Biochemist: The target is a 2'-5' RNA ligase family protein from Coprobacillaceae: MYHLSLYFDEKTTKQLQTYQIHLSQSLKPTVHLTLIRFDSHHLDWIIQELDNLLKEYRIFELYFVSLGSLQAKHLFIQPVYHASLHDLMKKIDLIIKCDPSVHLSSYYQFLNWLPHVTIARNQNRQQITQNFSLLNQQFKPFKGKVTQIRLTHLQPYQEIKVWNLR

The starting nanobody, numbered sequentially along its chain, is: QVQLQESGGGLVQPGGSLRLSCAASGSTSPPYAMGWYRQDPGKGRELVALINIRGSTLYAGSVKGRFTISRDNAKNTVYLEMSSLKPEDTAVYYCNAVQSSGRYLSEQFWGQGTQVTVSS

Structural biologist: Every structure and effect on binding here is computed, not measured.

Biochemist: What is your verdict on the binder change S106M: a help, a hindrance, or neither?

Structural biologist: A predicted hindrance, so serine stays. In CDR3, Ser106 hydrogen-bonds to the target's Asp93 and Lys97. Methionine only rests against Lys97, and the binder's Gln108 loses its bond to that lysine's backbone. The longer side chain probably fits poorly against this helix.

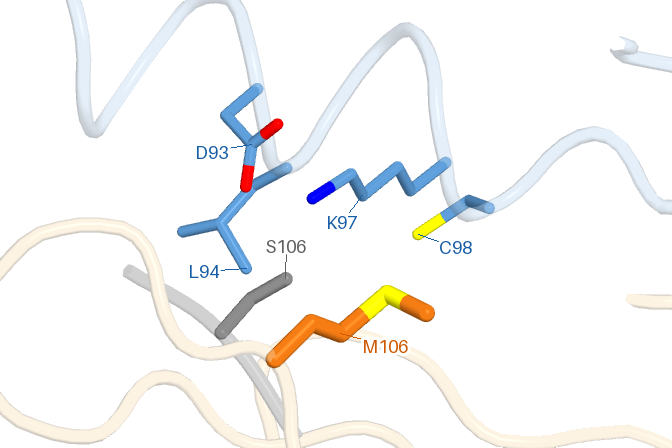
S106M beside target Asp93 and Lys97, with the old side chain gray, the new one orange and target residues blue. The close-ups each come from a single predicted structure, whose polar contacts are dashed; only those that persist from model to model count as bonds in the text.

Biochemist: True or false: the mutant with L50V and L105G binds less tightly than the starting design.

Structural biologist: False; it is predicted to bind more tightly, and both changes carry forward. In CDR2, Val50 keeps leucine's contact with target Cys98 but leaves Trp45. In CDR3, Gly105 largely gives up packing against target Asp93 and Phe110, while neighbouring Tyr104 gains target Leu111. Glycine may let the loop settle differently, but neither change can be credited alone.

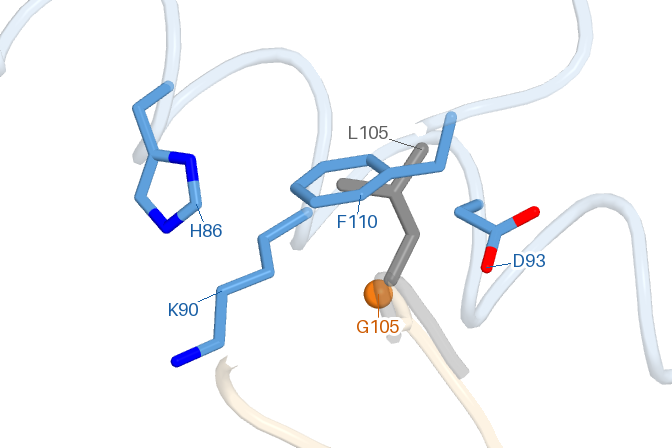
L105G with target Lys90, Asp93 and Phe110.

Biochemist: Would you expect Q108H to help the binder engage?

Structural biologist: Yes, I expect it to help, and it joins the best design so far. Gln108 in CDR3 now only grazes target Lys97, whereas histidine lies against it and hydrogen-bonds to its backbone. The binder's Ser106 also gains contacts with target Asp93 and Lys97. The ring plausibly offers the lysine's hydrocarbon stem a flat surface.

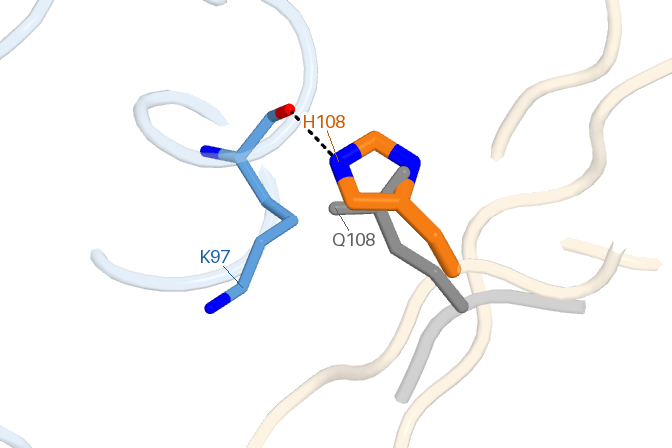
Q108H beside target Lys97.

Biochemist: Do A33L and N52R together strengthen the binder's hold?

Structural biologist: No, predicted binding gets much weaker. Ala33 in CDR1 sits at the edge of target Cys98, and the binder's Asn52 in CDR2 hydrogen-bonds to target Glu49. The mutant cannot be placed reliably, so crowding by the larger side chains is only a guess.

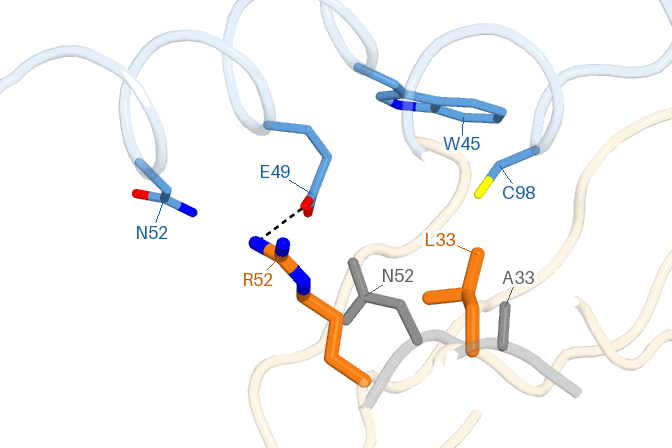
N52R and A33L with target Trp45, Glu49, Asn52 and Cys98.

Biochemist: Is S56P with S100F a help, a hindrance, or neither?

Structural biologist: A large hindrance, by prediction. Ser56 in CDR2 hydrogen-bonds to target Trp45, Gln48 and Glu49. Proline, with neither hydroxyl nor backbone NH, loses those bonds, and the binder's Thr57 loses its own to Trp45. In CDR3, Phe100 settles against target Lys90, Leu94 and Phe110, a patch serine hardly reaches. The polar losses may outweigh that gain, though the changes are not separated.

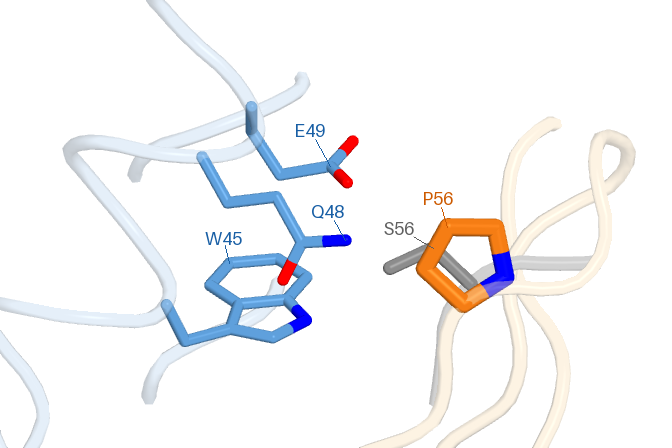
S56P with target Trp45, Gln48 and Glu49.

Biochemist: True or false: the Y59L mutant binds less tightly than the best design so far.

Structural biologist: False; computed binding is roughly equal, so tyrosine stays. Tyr59 in CDR2 only brushes target His42, and leucine makes no lasting contact. There seems little to lose here.

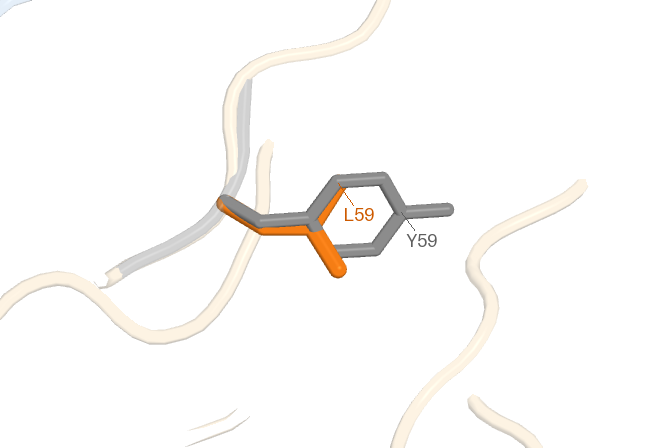
Y59L, with no target residue near enough to be drawn.

Biochemist: Would you expect N52T with L58Y to help engagement?

Structural biologist: No, this CDR2 pair is expected to hinder it greatly. Threonine loses the hydrogen bond that binder Asn52 makes to target Glu49. Tyr58 keeps leucine's contacts with target His42 and Trp45, but not Asp99. The binder also loses Arg54's salt bridge to Glu49 and Ser56's bond to Trp45. Either change could be unsettling this polar network, and new packing elsewhere apparently cannot compensate.

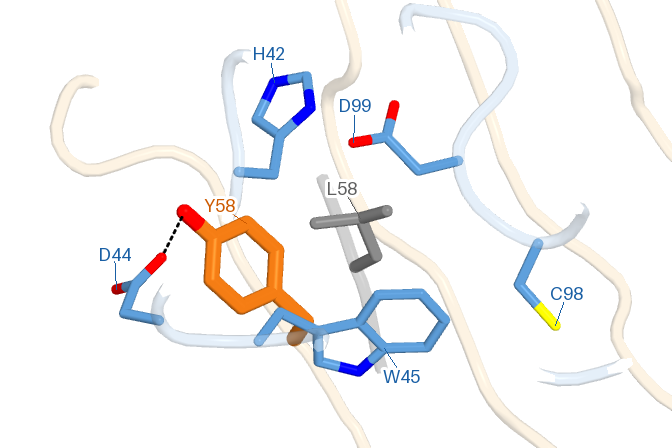
L58Y with target His42, Trp45 and Asp99.

Biochemist: Does A33L with Y104M strengthen the hold?

Structural biologist: No, modelled binding gets far weaker. Ala33 lies near target Cys98, and Tyr104 in CDR3 leans on target Leu111, but the mutant has no dependable arrangement to compare. Both mutants containing Leu33 fare badly, which suggests limited room there without proving it.

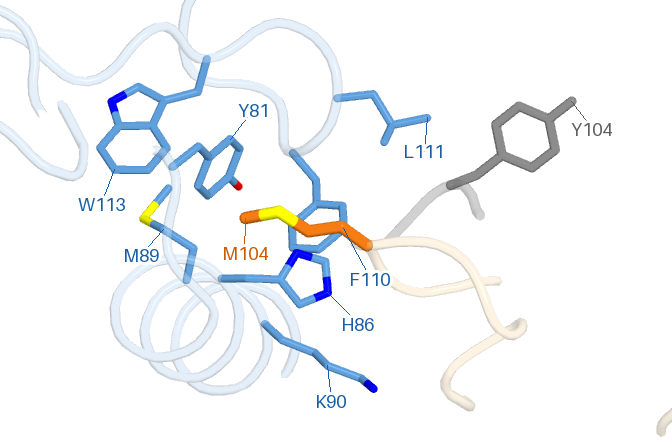
Y104M laid onto the earlier design's pose, with target Lys90, Phe110 and Leu111.

Biochemist: What is your verdict on Y32F with S106A?

Structural biologist: Neither help nor hindrance in the prediction, so neither is kept. In CDR1, Phe32 retains tyrosine's contacts with target Leu94 and Cys98 and adds Ile95. Ala106 loses serine's side-chain bonds to target Asp93, but its backbone still bonds to Asp93 and Lys97. Both hydroxyls look dispensable, unless opposing effects cancel.

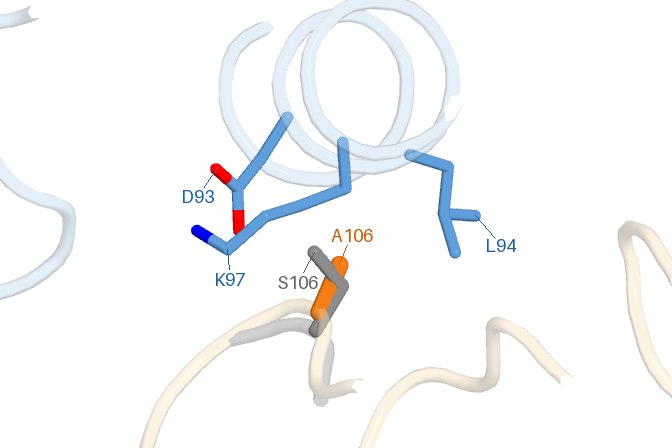
S106A with target Asp93, Leu94 and Lys97.

Biochemist: True or false: the Y32I mutant binds less tightly than the best design so far.

Structural biologist: True, far less tightly by prediction. Isoleucine still touches target Leu94 and Cys98 and adds Lys97, but the binder shifts. Its Ser56 and Thr57 lose bonds to target Gln48 and Trp45, and its framework Leu47 leaves target Pro100. Since phenylalanine appears tolerated, a flat aromatic ring probably seats the binder in a way this branched side chain cannot.

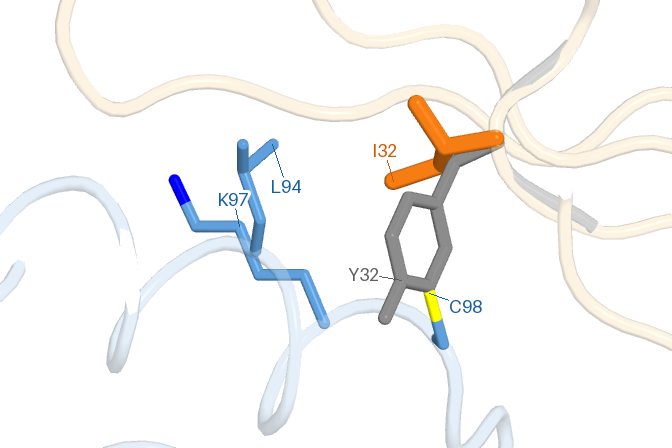
Y32I with target Leu94, Lys97 and Cys98, the old binder laid onto the new pose.

Biochemist: Would you expect R54D with Y59R to help?

Structural biologist: No, I expect them to hinder engagement severely. Arg54 in CDR2 forms a salt bridge with target Glu49 and rests on the target's Asn52, while binder Tyr59 is peripheral. No trustworthy pose emerges for the mutant. Aspartate facing glutamate would bring like charges together, a likely cause, although Arg59 may contribute.

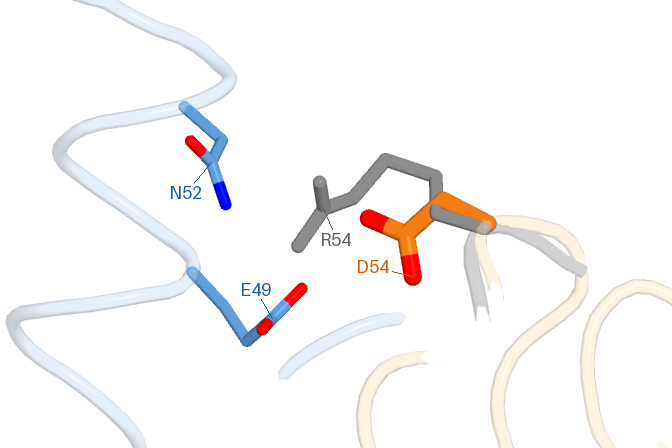
R54D laid onto the earlier design's pose, with target Glu49 and Asn52.

Biochemist: Does Y104F strengthen the hold?

Structural biologist: No, predicted binding stays roughly where it is, and tyrosine remains. Phenylalanine meets target Leu111 just as tyrosine does, so that hydrophobic contact seems to come from the ring, with little need for the hydroxyl.

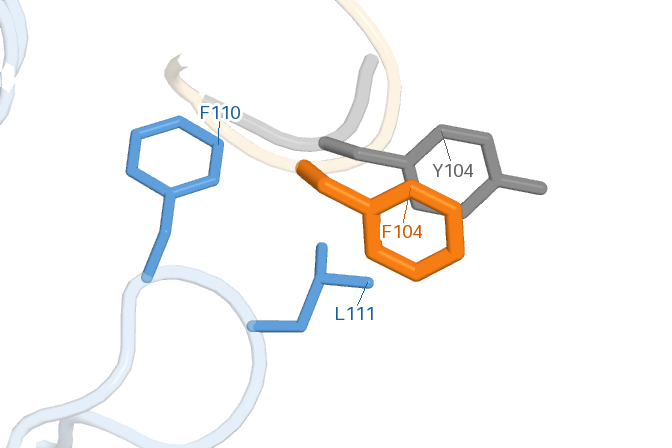
Y104F with target Phe110 and Leu111.

Biochemist: T57D with S106K: a help, a hindrance, or neither?

Structural biologist: A major predicted hindrance. In CDR2, Asp57 loses threonine's backbone hydrogen bond to target Trp45. Lys106 reaches the backbone of target Asp99 and still touches Lys97, but gives up serine's bonds to Asp93 and Lys97. The binder shifts, perhaps because lysine is too long for serine's place, though either change could be responsible.

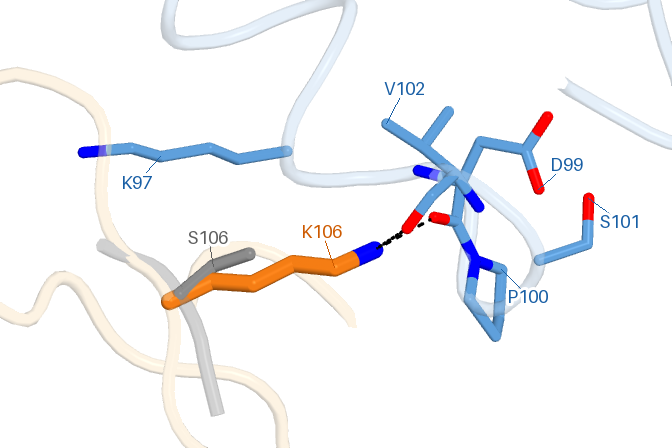
S106K with target Lys97, Asp99 and Pro100, the old binder laid onto the new pose.

Biochemist: True or false: the S106I mutant binds less tightly than the best design so far.

Structural biologist: True; computed binding is much weaker. Ser106 nestles against target Asp93, Leu94 and Lys97, while the mutant's placement is too uncertain to read contacts from. I infer that a bulky branch so near the backbone keeps the loop from approaching the helix.

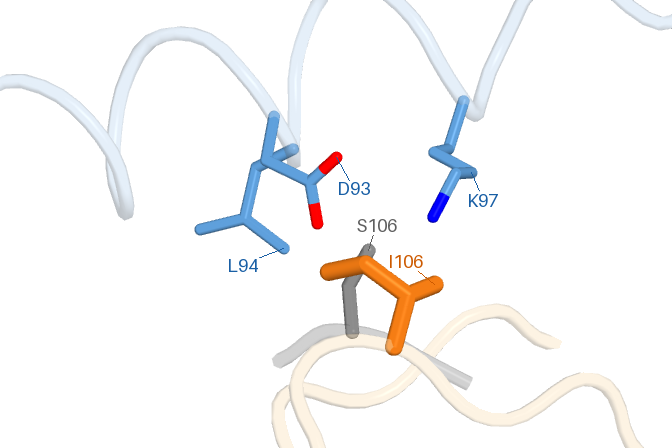
S106I with target Asp93, Leu94 and Lys97.

Biochemist: Would you expect S56G with Y104S to help the binder engage?

Structural biologist: No, they are predicted to hinder it badly. Gly56 loses serine's hydrogen bonds to target Trp45, Gln48 and Glu49, and Ser104 scarcely reaches target Leu111, where tyrosine rests. Each removes a contact at a different part of the site, so the blame cannot be divided.

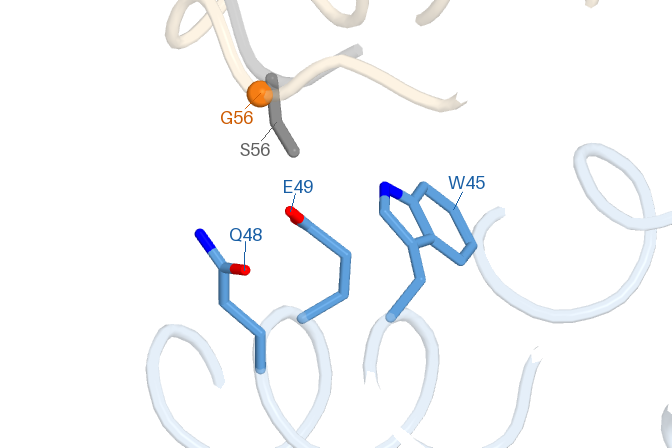
S56G with target Trp45, Gln48 and Glu49.

Biochemist: Does S100N strengthen the hold?

Structural biologist: No, modelled binding is about the same, so serine stays. Ser100 skims target Lys90 and Leu94, and the longer asparagine lies against Lys90. That extra contact appears to add little.

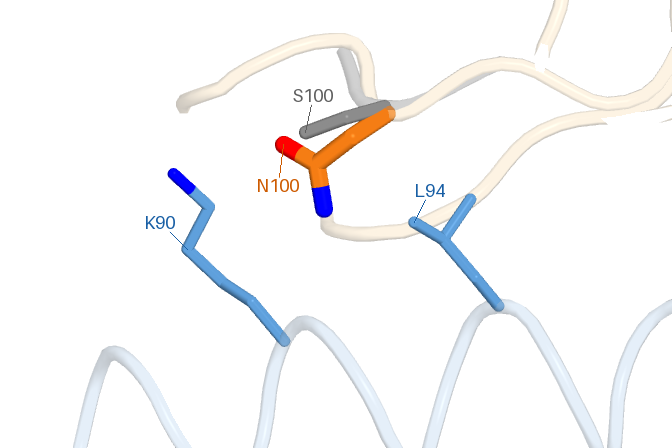
S100N with target Lys90 and Leu94.

Biochemist: What is your verdict on S106F?

Structural biologist: A large hindrance in the prediction. Phenylalanine touches target Leu94 but loses all of serine's hydrogen bonds to Asp93 and Lys97, and binder Tyr32 comes off target Cys98. Alanine preserves the backbone bonds, so bulk is a likelier problem than the missing hydroxyl.

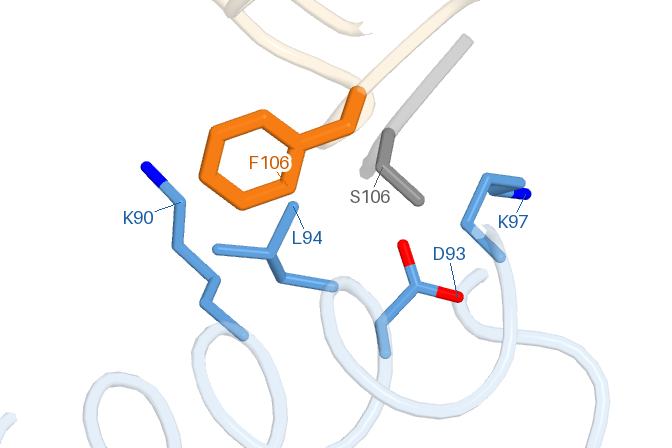
S106F with target Asp93, Leu94 and Lys97.

Biochemist: True or false: the R103G mutant binds less tightly than the best design so far.

Structural biologist: False; predicted binding is roughly equal, and arginine stays. Arg103 in CDR3 only grazes target Leu111, and glycine has similarly faint contact with target Phe110 and Leu111. Binder Ser106 loses a bond to the backbone of target Asp93 at no evident cost. The arginine seems to contribute little.

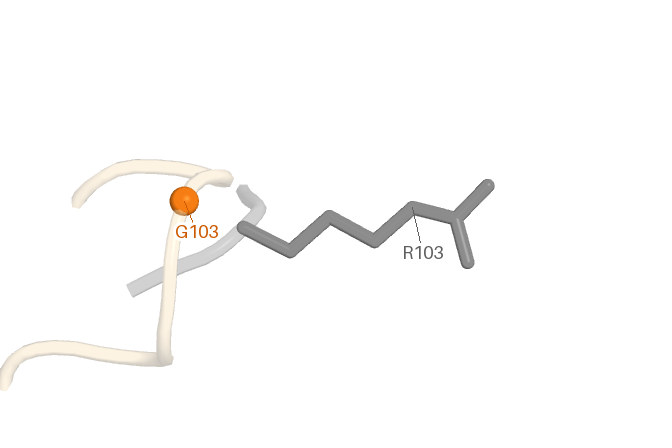
R103G, with no target residue near enough to be drawn.

Biochemist: Which design is best overall?

Structural biologist: The one carrying L50V, L105G and Q108H. It is predicted to bind far better than the start, with a confidently modelled interface.

Its sequence is: QVQLQESGGGLVQPGGSLRLSCAASGSTSPPYAMGWYRQDPGKGRELVAVINIRGSTLYAGSVKGRFTISRDNAKNTVYLEMSSLKPEDTAVYYCNAVQSSGRYGSEHFWGQGTQVTVSS

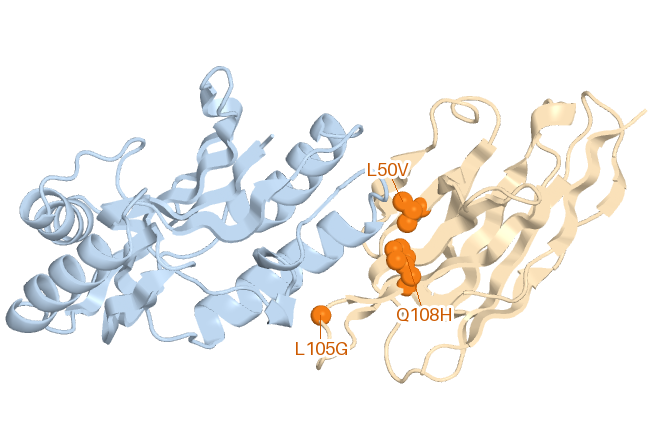
The final complex, target pale blue and binder pale orange, with side chains that differ from the start as orange spheres.

Biochemist: What does this target want from a binder?

Structural biologist: The predictions favor a close fit along the target helix bearing Asp93, Leu94, Lys97 and Cys98. On the binder, that means a small residue at 106, serine or probably alanine, whose backbone can bond to the helix, along with histidine at 108 and an aromatic ring at 32. They also favor Val50 and Gly105 as a pair, and accept tyrosine or phenylalanine at 104 against target Leu111.

Facing target Trp45, Gln48 and Glu49, they favor keeping the binder's polar set of Asn52, Arg54, Ser56 and Thr57, with Leu58 packed alongside, though that evidence comes from paired changes. Framework Tyr37 and Leu47 cover target Pro100 but are untested, while binder positions 59, 100 and 103 each tolerate at least one substitution.

The predictions argue against bulk at 106 and isoleucine at 32 and, less certainly, against enlarging Ala33, placing a negative charge at 54 or removing the hydroxyl at 56.